Client: The target is the DNA mismatch repair protein MutT from Bacillales.

Target sequence: MSIIVGTGAVVQDADGRVLLLLRGKDPEMNKWSIPGGKVDPYETSQNAIVREVEEETGLRVQIERLLCIDETIRPEQEQHLLSLIYLVQAVSGEPENREPQKHAQMRWFAANELPPAAEIASFSQQALTLAFKQTESPIQPS

Starting minibinder: SRGENMTPEERREYVRRLVEKTVESVEIFAGYSDDREEYEMLIKVLAKSIRKELREVFPAHPELADEAAEEFRRRAAEELARR

The two are predicted to dock like this:
Amino acid sequence: MSIIVGTGAVVQDADGRVLLLLRGKDPEMNKWSIPGGKVDPYETSQNAIVREVEEETGLRVQIERLLCIDETIRPEQEQHLLSLIYLVQAVSGEPENREPQKHAQMRWFAANELPPAAEIASFSQQALTLAFKQTESPIQPS
Amino acid sequence: SRGENMTPEERREYVRRLVEKTVESVEIFAGYSDDREEYEMLIKVLAKSIRKELREVFPAHPELADEAAEEFRRRAAEELARR
């Protein structure tokens, strides 16, 4: 059994707002999530996240730091996914929902404007917590 | 628990296979990263994952989780040193 490597990004603007995508398909339809995707063959995870954010949103980004590595194991599907999640800064481009068949909306949120946790995809909840805490990684689940 | 009816030999094999598969994951990950910080975080995440699984599978043998995680860390460090 082999791992699959994925990636995701908390995309920030100059005001510290984060960009979320409203999922238009299952799993977790109608929940807000961070941009991301699978890492391609012969591609580092850092290059993959820059590519994925541009493909989904039109934004060019610069990686600030690694926030966490998320692990998802689904034994009945023989799936073991490791996702590197980065904090990235939007540096140029016009934000645009470039995959409307997958994402019903794209919206910027300040920290005090985030949707309730129940409306955020489970994968994205930890990443958002870490992005707003500055320098420390929380250990406990919410 | 899932491991409650295992013989001592079956339990040792379960732990050995878990550590082996986890080291293989580090080897695969190396194709997607050349960043030391990403490797260090991966090793911590996977060691924690080993502890969580073994505490769930073998709650009557709590020492196995830490022993396996330490063995994984040693083997992962050896794999990274070869690069």

Consultant: Every structure and outcome here is a computed prediction, with no laboratory measurement behind it.

Client: How does K21R+E37P+E38K+L46Y affect the binder's recognition of the target?

Consultant: Predicted recognition suffers badly, and no reliable pose emerges. In the starting design, binder Glu38 hydrogen-bonds to target Gln46 and Tyr86 and lies against target Leu66 and Leu84. Lysine cannot accept hydrogen bonds as glutamate does, and proline may distort the binder's second helix, but the four mutations cannot be judged separately.

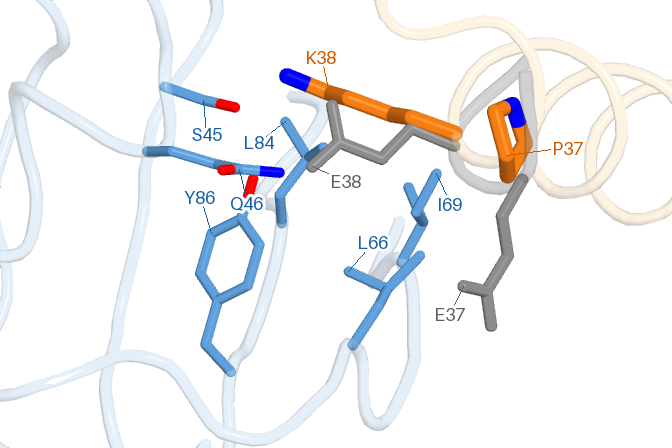
E38K and E37P overlaid on the earlier pose near target Gln46, Leu66 and Tyr86, with old side chains gray, new ones orange and target residues blue. The close-ups each come from a single predicted structure, whose polar contacts are dashed; the text goes by what most predictions agree on, which may be fewer bonds.

Client: How does Y32Q+L46I compare with the running best in affinity?

Consultant: It is predicted to fall far short, with no dependable placement. Binder Tyr32 rests on target Val5, and binder Leu46 on target Leu82. Losing the ring or changing the leucine's branching could spoil these hydrophobic fits.

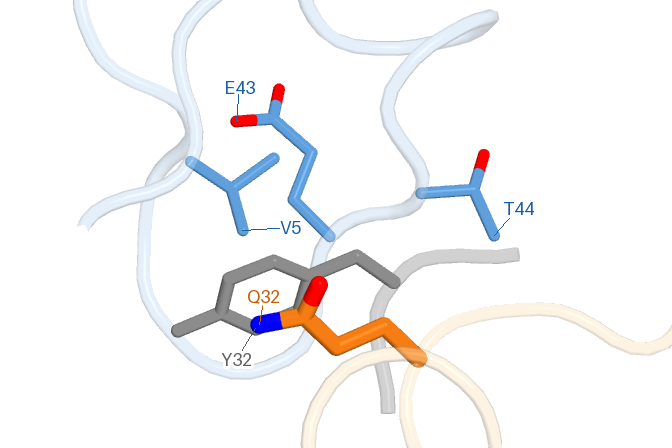
Y32Q overlaid on the earlier pose, beside target Val5, Glu43 and Thr44.

Client: Is it correct that D35G+L46P outperforms the running best?

Consultant: No, it underperforms severely in the prediction, and its pose is uncertain. Glycine removes the binder Asp35 side chain, which hydrogen-bonds to target Gln46. Proline replaces the leucine touching target Leu82 and, lacking a backbone amide hydrogen, may also break the second helix.

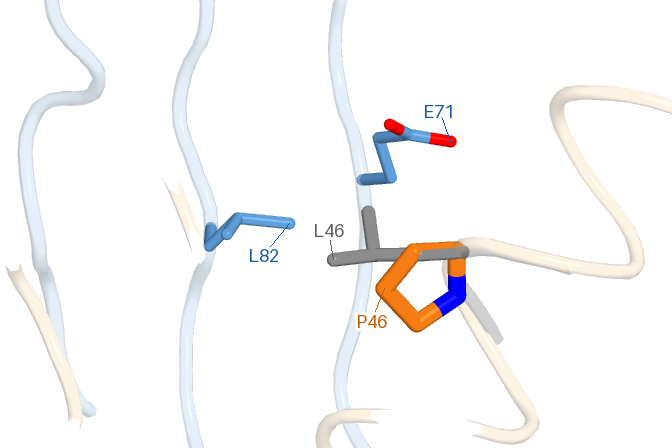
L46P overlaid on the earlier pose, near target Glu71 and Leu82.

Client: Does E37I+E38A give better affinity than the running best?

Consultant: No, predicted affinity is much poorer, without a trustworthy complex. Binder Glu37 only grazes target Leu66, so the likelier cause is alanine at 38, which cannot supply the hydrogen bonds to target Gln46 and Tyr86.

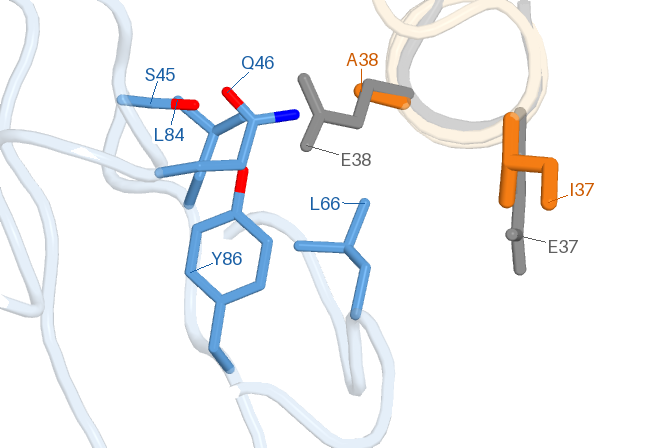
E38A and E37I with target Gln46, Leu66, Leu84 and Tyr86.

Client: Does S25K+I28E+L42A+L46V leave affinity intact?

Consultant: No, predicted affinity drops steeply, and the binder finds no clear position. Binder Ser25 and Ile28 sit against target Ile3, while binder Leu42 and Leu46 share target Leu82. Adding charges beside one hydrophobic residue and shrinking the cover over the other could both be costly.

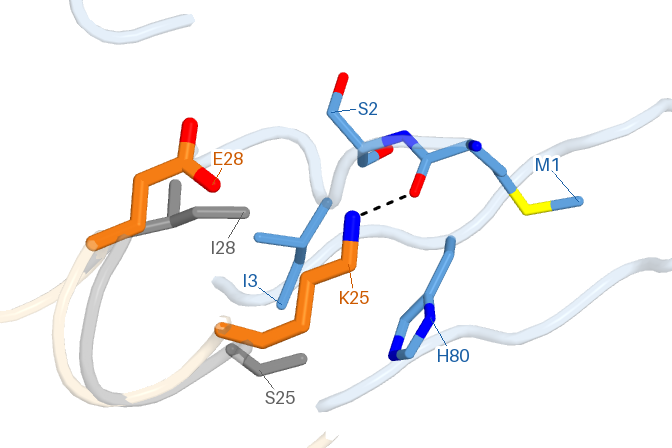
S25K and I28E with target Met1, Ile3 and His80.

Client: In the model, does Y32H+E53R tighten or loosen the complex?

Consultant: It tightens the modelled complex and becomes the running best. Binder His32, in the first helix, keeps tyrosine's contact with target Val5 and its backbone-to-backbone hydrogen bond with target Ser45. It also meets target Val39 and hydrogen-bonds to the backbone of target Glu43, while binder Phe29 picks up target Ile69. A compact ring with polar nitrogens seems to suit this partly polar site. Binder position 53 has no lasting contact either way, so histidine is the likelier contributor, though it is not tested alone.

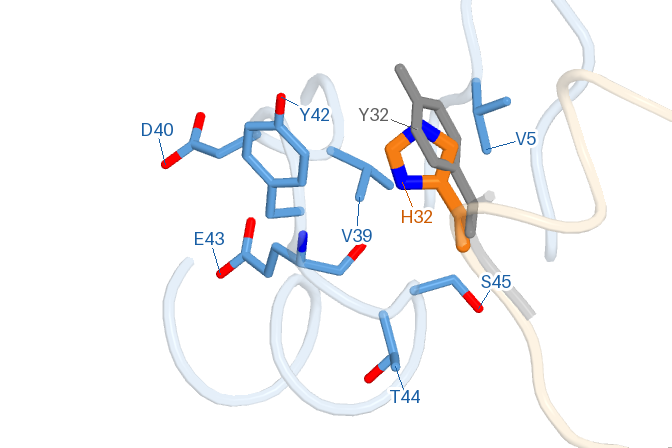
Y32H with target Val5, Val39, Glu43 and Ser45.

Client: What does D35I+E56F do to recognition?

Consultant: Predicted recognition suffers greatly. In the binder's loop, Asp35 now only brushes target Gln46, whereas Ile35 settles against it. Binder position 56 has no steady contact before or after, so the contacts do not explain the loss.

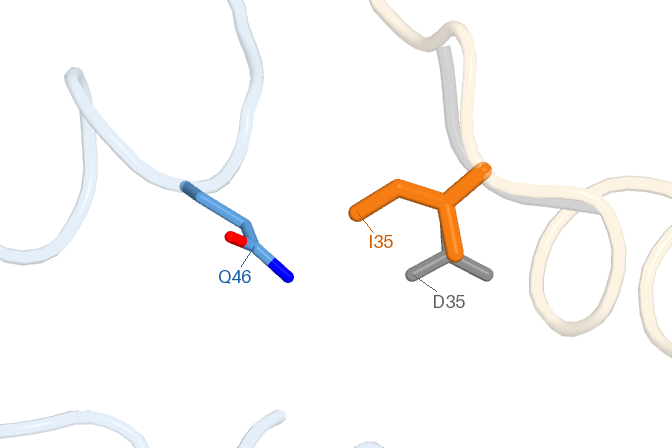
D35I beside target Gln46.

Client: Where does M41R+L42M stand against the running best?

Consultant: Far below it in predicted affinity, with no convincing pose. Binder Met41 lies along the target strand from Leu66 to Ile69, and binder Leu42 bridges target Ile69 and Leu82. Arginine's charge probably suits this greasy surface poorly, although reshaping position 42 may also matter.

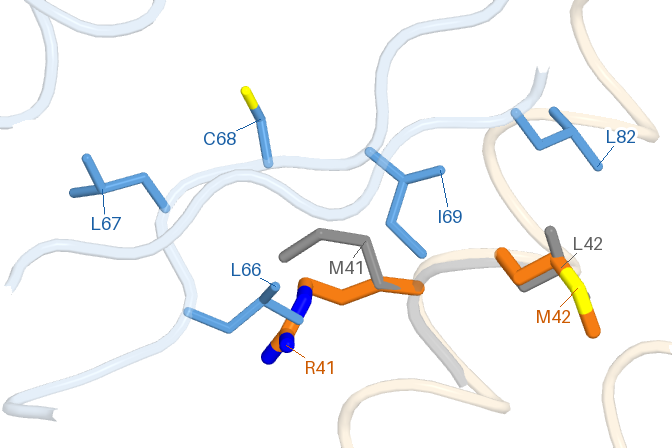
M41R and L42M overlaid on the earlier pose, with target Leu66 to Ile69 and Leu82.

Client: Would it be correct to say I28H+K44N binds better than the running best?

Consultant: No, it is predicted to bind far more weakly. Binder His28 still touches target Ile3, but is probably a poorer partner than nonpolar isoleucine. Binder Ser25 trades that same Ile3 for a hydrogen bond to target His80, and binder Leu46 shifts from target Leu82 to Glu71, suggesting weaker hydrophobic packing. Binder position 44 makes no steady contact in either form.

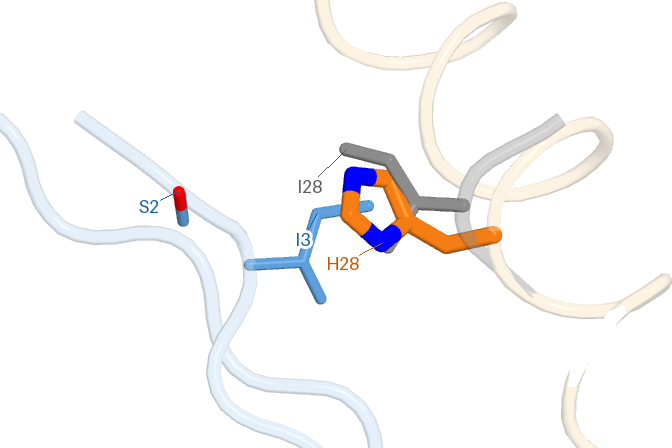
I28H beside target Ser2 and Ile3.

Client: Does K21H+T22N+S25A+D35I offer better affinity than the running best?

Consultant: Yes, predicted affinity is better, and all four mutations carry forward. Binder Lys21 scarcely reaches target Met1, but His21 nestles against target Met1, Ile3 and His80, hydrogen-bonding to the last. Binder Ala25 stays on target Ile3, now joined by binder Glu24. Binder Asn22 skims target His80, and binder Ile35 rests on target Gln46. Fuller enclosure of target Ile3 plausibly explains the gain. D35I also appears in a much poorer mutant, so its own value is unclear.

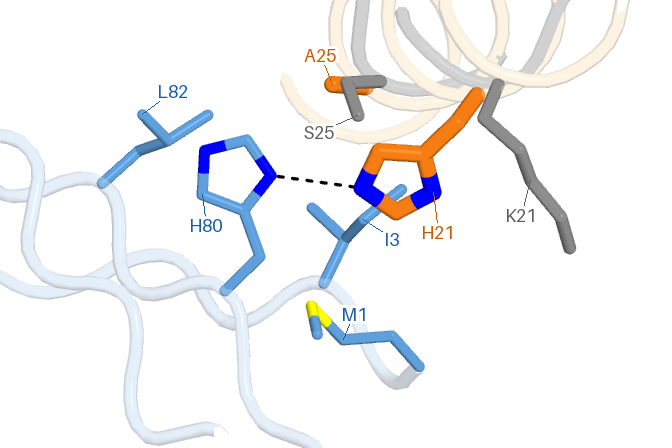
K21H and S25A with target Met1, Ile3, His80 and Leu82.

Client: How does recognition respond to F29V+Y39H?

Consultant: It improves in the prediction, making this the running best. Binder Phe29 contacts target Ile69 and Leu84, whereas the smaller Val29 meets target Leu82. Neither tyrosine nor histidine at binder position 39 holds a target contact. Less bulk may let the first helix seat more comfortably, but the contacts do not settle which mutation helps.

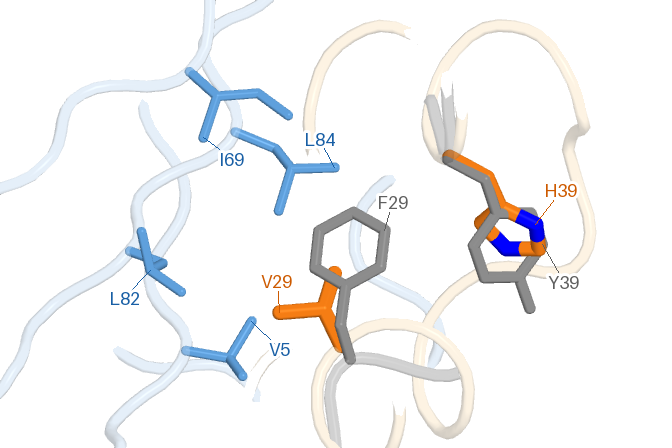
F29V and Y39H with target Val5, Ile69, Leu82 and Leu84.

Client: Is the modelled complex tighter or looser with H32L+L46F?

Consultant: Much looser in the model, with no well-defined arrangement. Leucine's side chain cannot reproduce binder His32's hydrogen bond to the backbone of target Glu43, and phenylalanine may crowd target Leu82 where binder Leu46 fits. Either could be responsible.

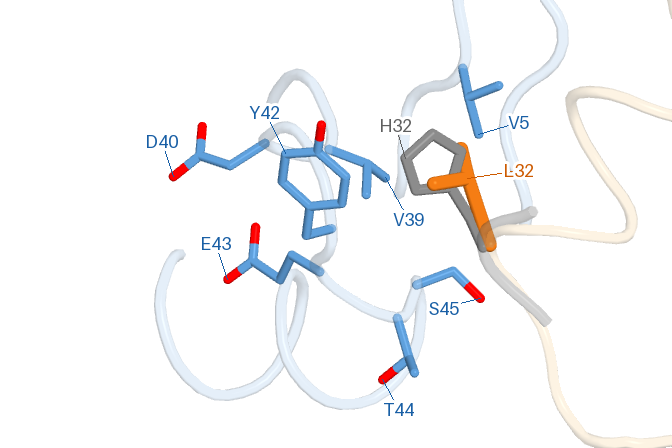
H32L overlaid on the earlier pose, with target Val5, Val39, Glu43 and Ser45.

Client: Is affinity preserved with M41E+S49L?

Consultant: No, predicted affinity drops. Binder Glu41 retains target Leu66 and Ile69 but loses methionine's contacts with target Leu67 and Cys68. Binder Leu49 touches target Glu71 without serine's hydrogen bond. Both look mismatched: a charge on a hydrophobic strand, and a hydrocarbon against an acid.

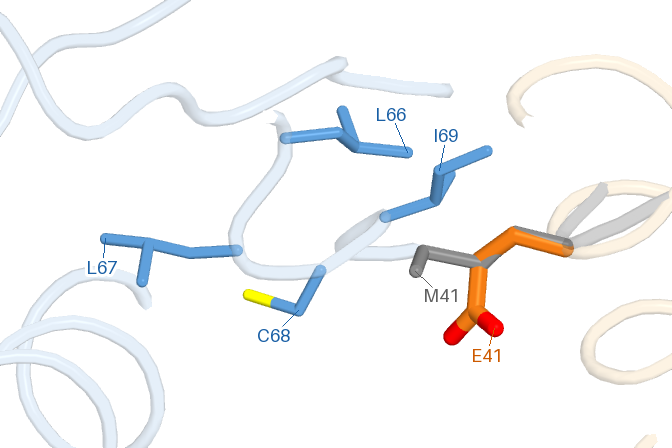
M41E with target Leu66, Leu67, Cys68 and Ile69.

Client: How does H21Y+I28V+S33D+E38Q compare with the running best?

Consultant: Its predicted affinity falls far short, and it cannot be placed reliably. Binder His21 and Ile28 both cover target Ile3, so two of that residue's partners change together. Binder Ser33, lightly touching target Ser45, becomes charged, while binder Glu38 loses a charge that may strengthen its hydrogen bonds. No single cause can be separated out.

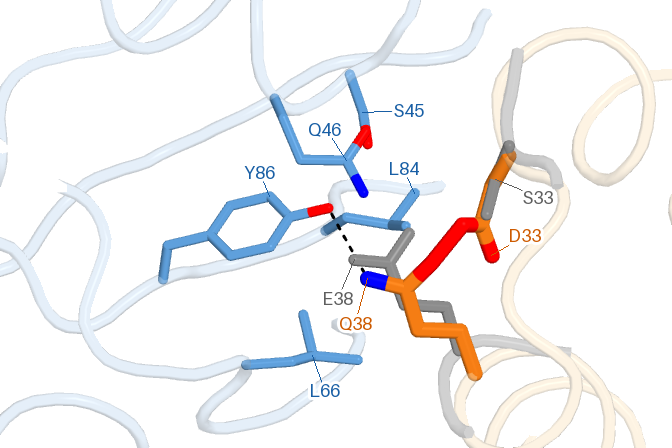
E38Q and S33D with target Ser45, Gln46 and Tyr86.

Client: Is it true that E24L+A25M+I35H+E38L outperforms the running best?

Consultant: No, it is predicted to underperform by a wide margin. Binder Leu38 keeps target Leu66 and Leu84 but forfeits the hydrogen bonds to target Gln46 and Tyr86, and binder His35 hardly reaches that glutamine. Binder Leu24 and Met25 remain on target Ile3, with the methionine extending to target His80 and Leu82 as binder Val29 loses the latter. Missing polar bonds and crowding are both plausible causes.

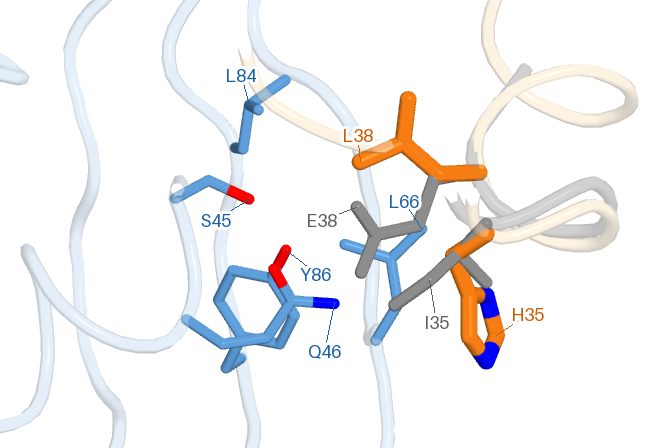
E38L and I35H with target Gln46, Leu66, Leu84 and Tyr86.

Client: Does E24Y+A25W improve on the running best's affinity?

Consultant: No, computed affinity is far poorer. Binder Tyr24 keeps target Ile3, and binder Trp25 reaches beyond it to target His80, Leu81 and Leu82, hydrogen-bonding to the histidine. Binder Glu38 even gains a hydrogen bond to target Ser45. However, binder His21 loses target Met1 and Ile3, and binder Val29 loses target Leu82. The large ring appears to gain contacts at its neighbours' expense.

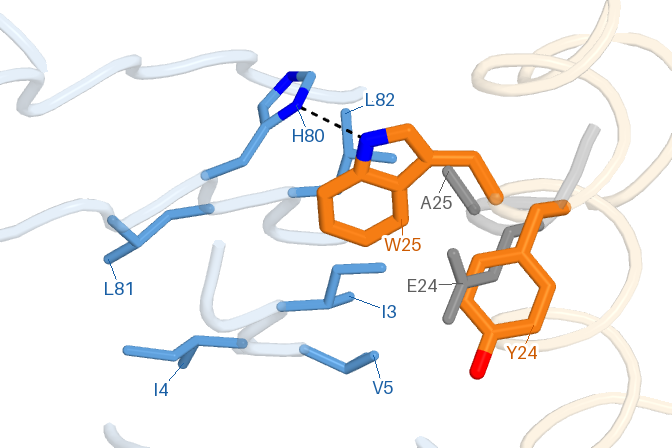
A25W and E24Y with target Ile3, His80, Leu81 and Leu82.

Client: Does V29I+E38H leave affinity intact?

Consultant: No, it is expected to drop. Binder Ile29 keeps target Leu82 and adds target Val5 and Leu84. Binder His38 touches target Leu66 and Tyr86 but makes neither of glutamate's hydrogen bonds, and binder Ile35 loses target Gln46. Those losses probably outweigh the added packing.

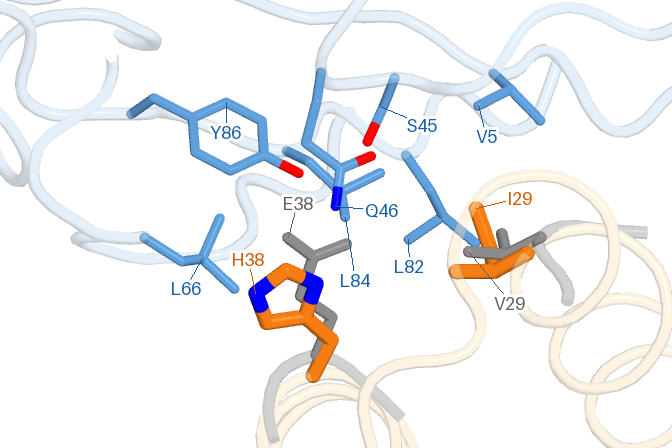
E38H and V29I with target Val5, Gln46, Leu82 and Tyr86.

Client: Does V19I+H32R+S49G+R75Q tighten or loosen the complex?

Consultant: It loosens the modelled complex. Binder Arg32 keeps most of histidine's contacts and adds target Pro41, but loses the hydrogen bond to the backbone of target Glu43. Binder Gly49 gives up the bond to target Glu71, and binder Val29 slips off target Leu82. Binder positions 19 and 75 have no steady contacts, so these losses are the likelier explanation.

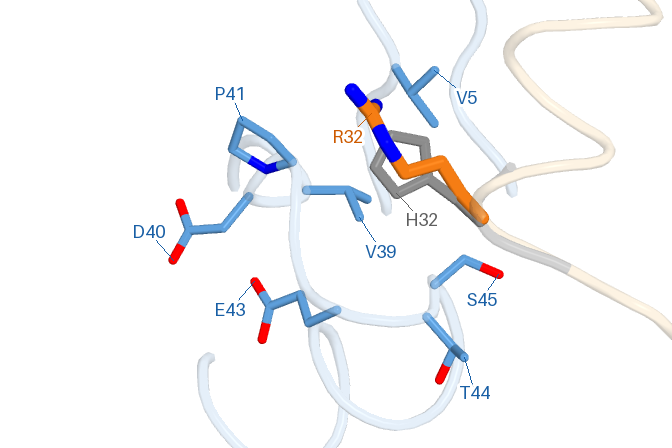
H32R with target Val5, Val39, Pro41 and Glu43.

Client: What is the effect of A25V+I28F+E38I+M41Y on recognition?

Consultant: Predicted recognition suffers heavily, leaving no credible pose. Isoleucine cannot make binder Glu38's hydrogen bonds. The other mutations add bulk where binder Ala25 and Ile28 meet target Ile3 and where binder Met41 follows the target's Leu66 strand, so crowding may compound the loss.

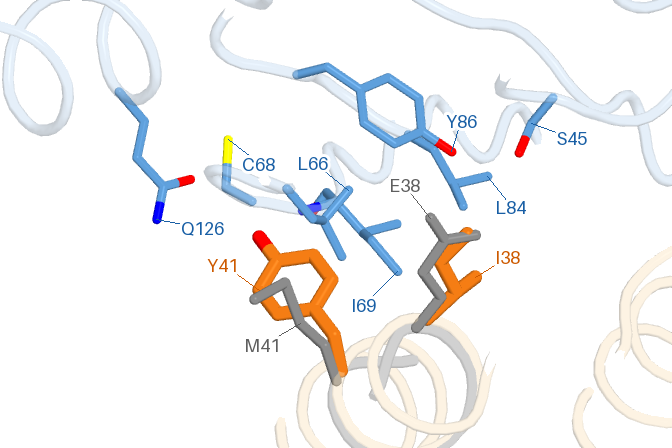
E38I and M41Y overlaid on the earlier pose, with target Leu66, Cys68, Ile69 and Tyr86.

Client: Which design is best overall?

Consultant: The one carrying K21H+T22N+S25A+F29V+Y32H+D35I+Y39H+E53R. It is predicted to bind far better than the start, with a confidently modelled interface.

Final sequence: SRGENMTPEERREYVRRLVEHNVEAVEIVAGHSDIREEHEMLIKVLAKSIRKRLREVFPAHPELADEAAEEFRRRAAEELARR

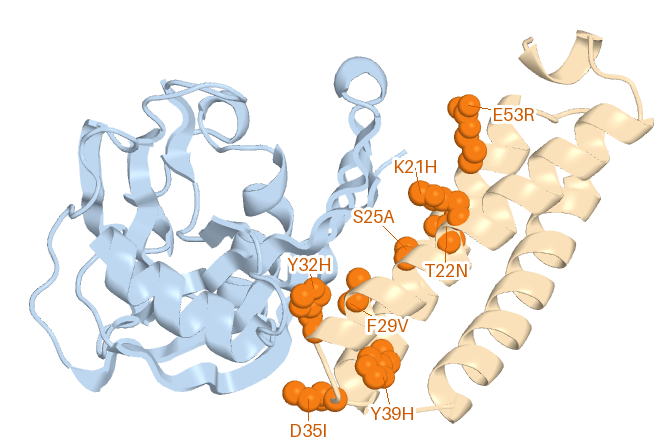
The whole final complex, with the target pale blue, the binder pale orange and side chains that differ from the start as orange spheres.

Client: What does this target want from a binder?

Consultant: The predictions favor two helices covering the target's hydrophobic strands, secured by a few hydrogen bonds. On the binder's first helix, His21, Glu24, a small Ala25 and a nonpolar Ile28 surround target Ile3, with the histidine also bonding to target His80. A modest hydrophobic residue, valine, suits position 29 against target Leu82. Histidine at 32 combines packing against target Val5 and Val39 with a bond to the backbone of target Glu43.

On the second helix, they favor glutamate at 38 for target Gln46 and Tyr86, flexible nonpolar methionine at 41, leucines at 42 and 46 over target Leu82, and serine at 49 for target Glu71.

They disfavor bulk at binder position 25, new charges against the hydrophobic strands, proline in the second helix, and trading hydrogen bonds for extra packing. Every mutant replacing binder Glu38 or Leu46 fares worse, although mutations always come in groups, so each single-position preference remains an inference.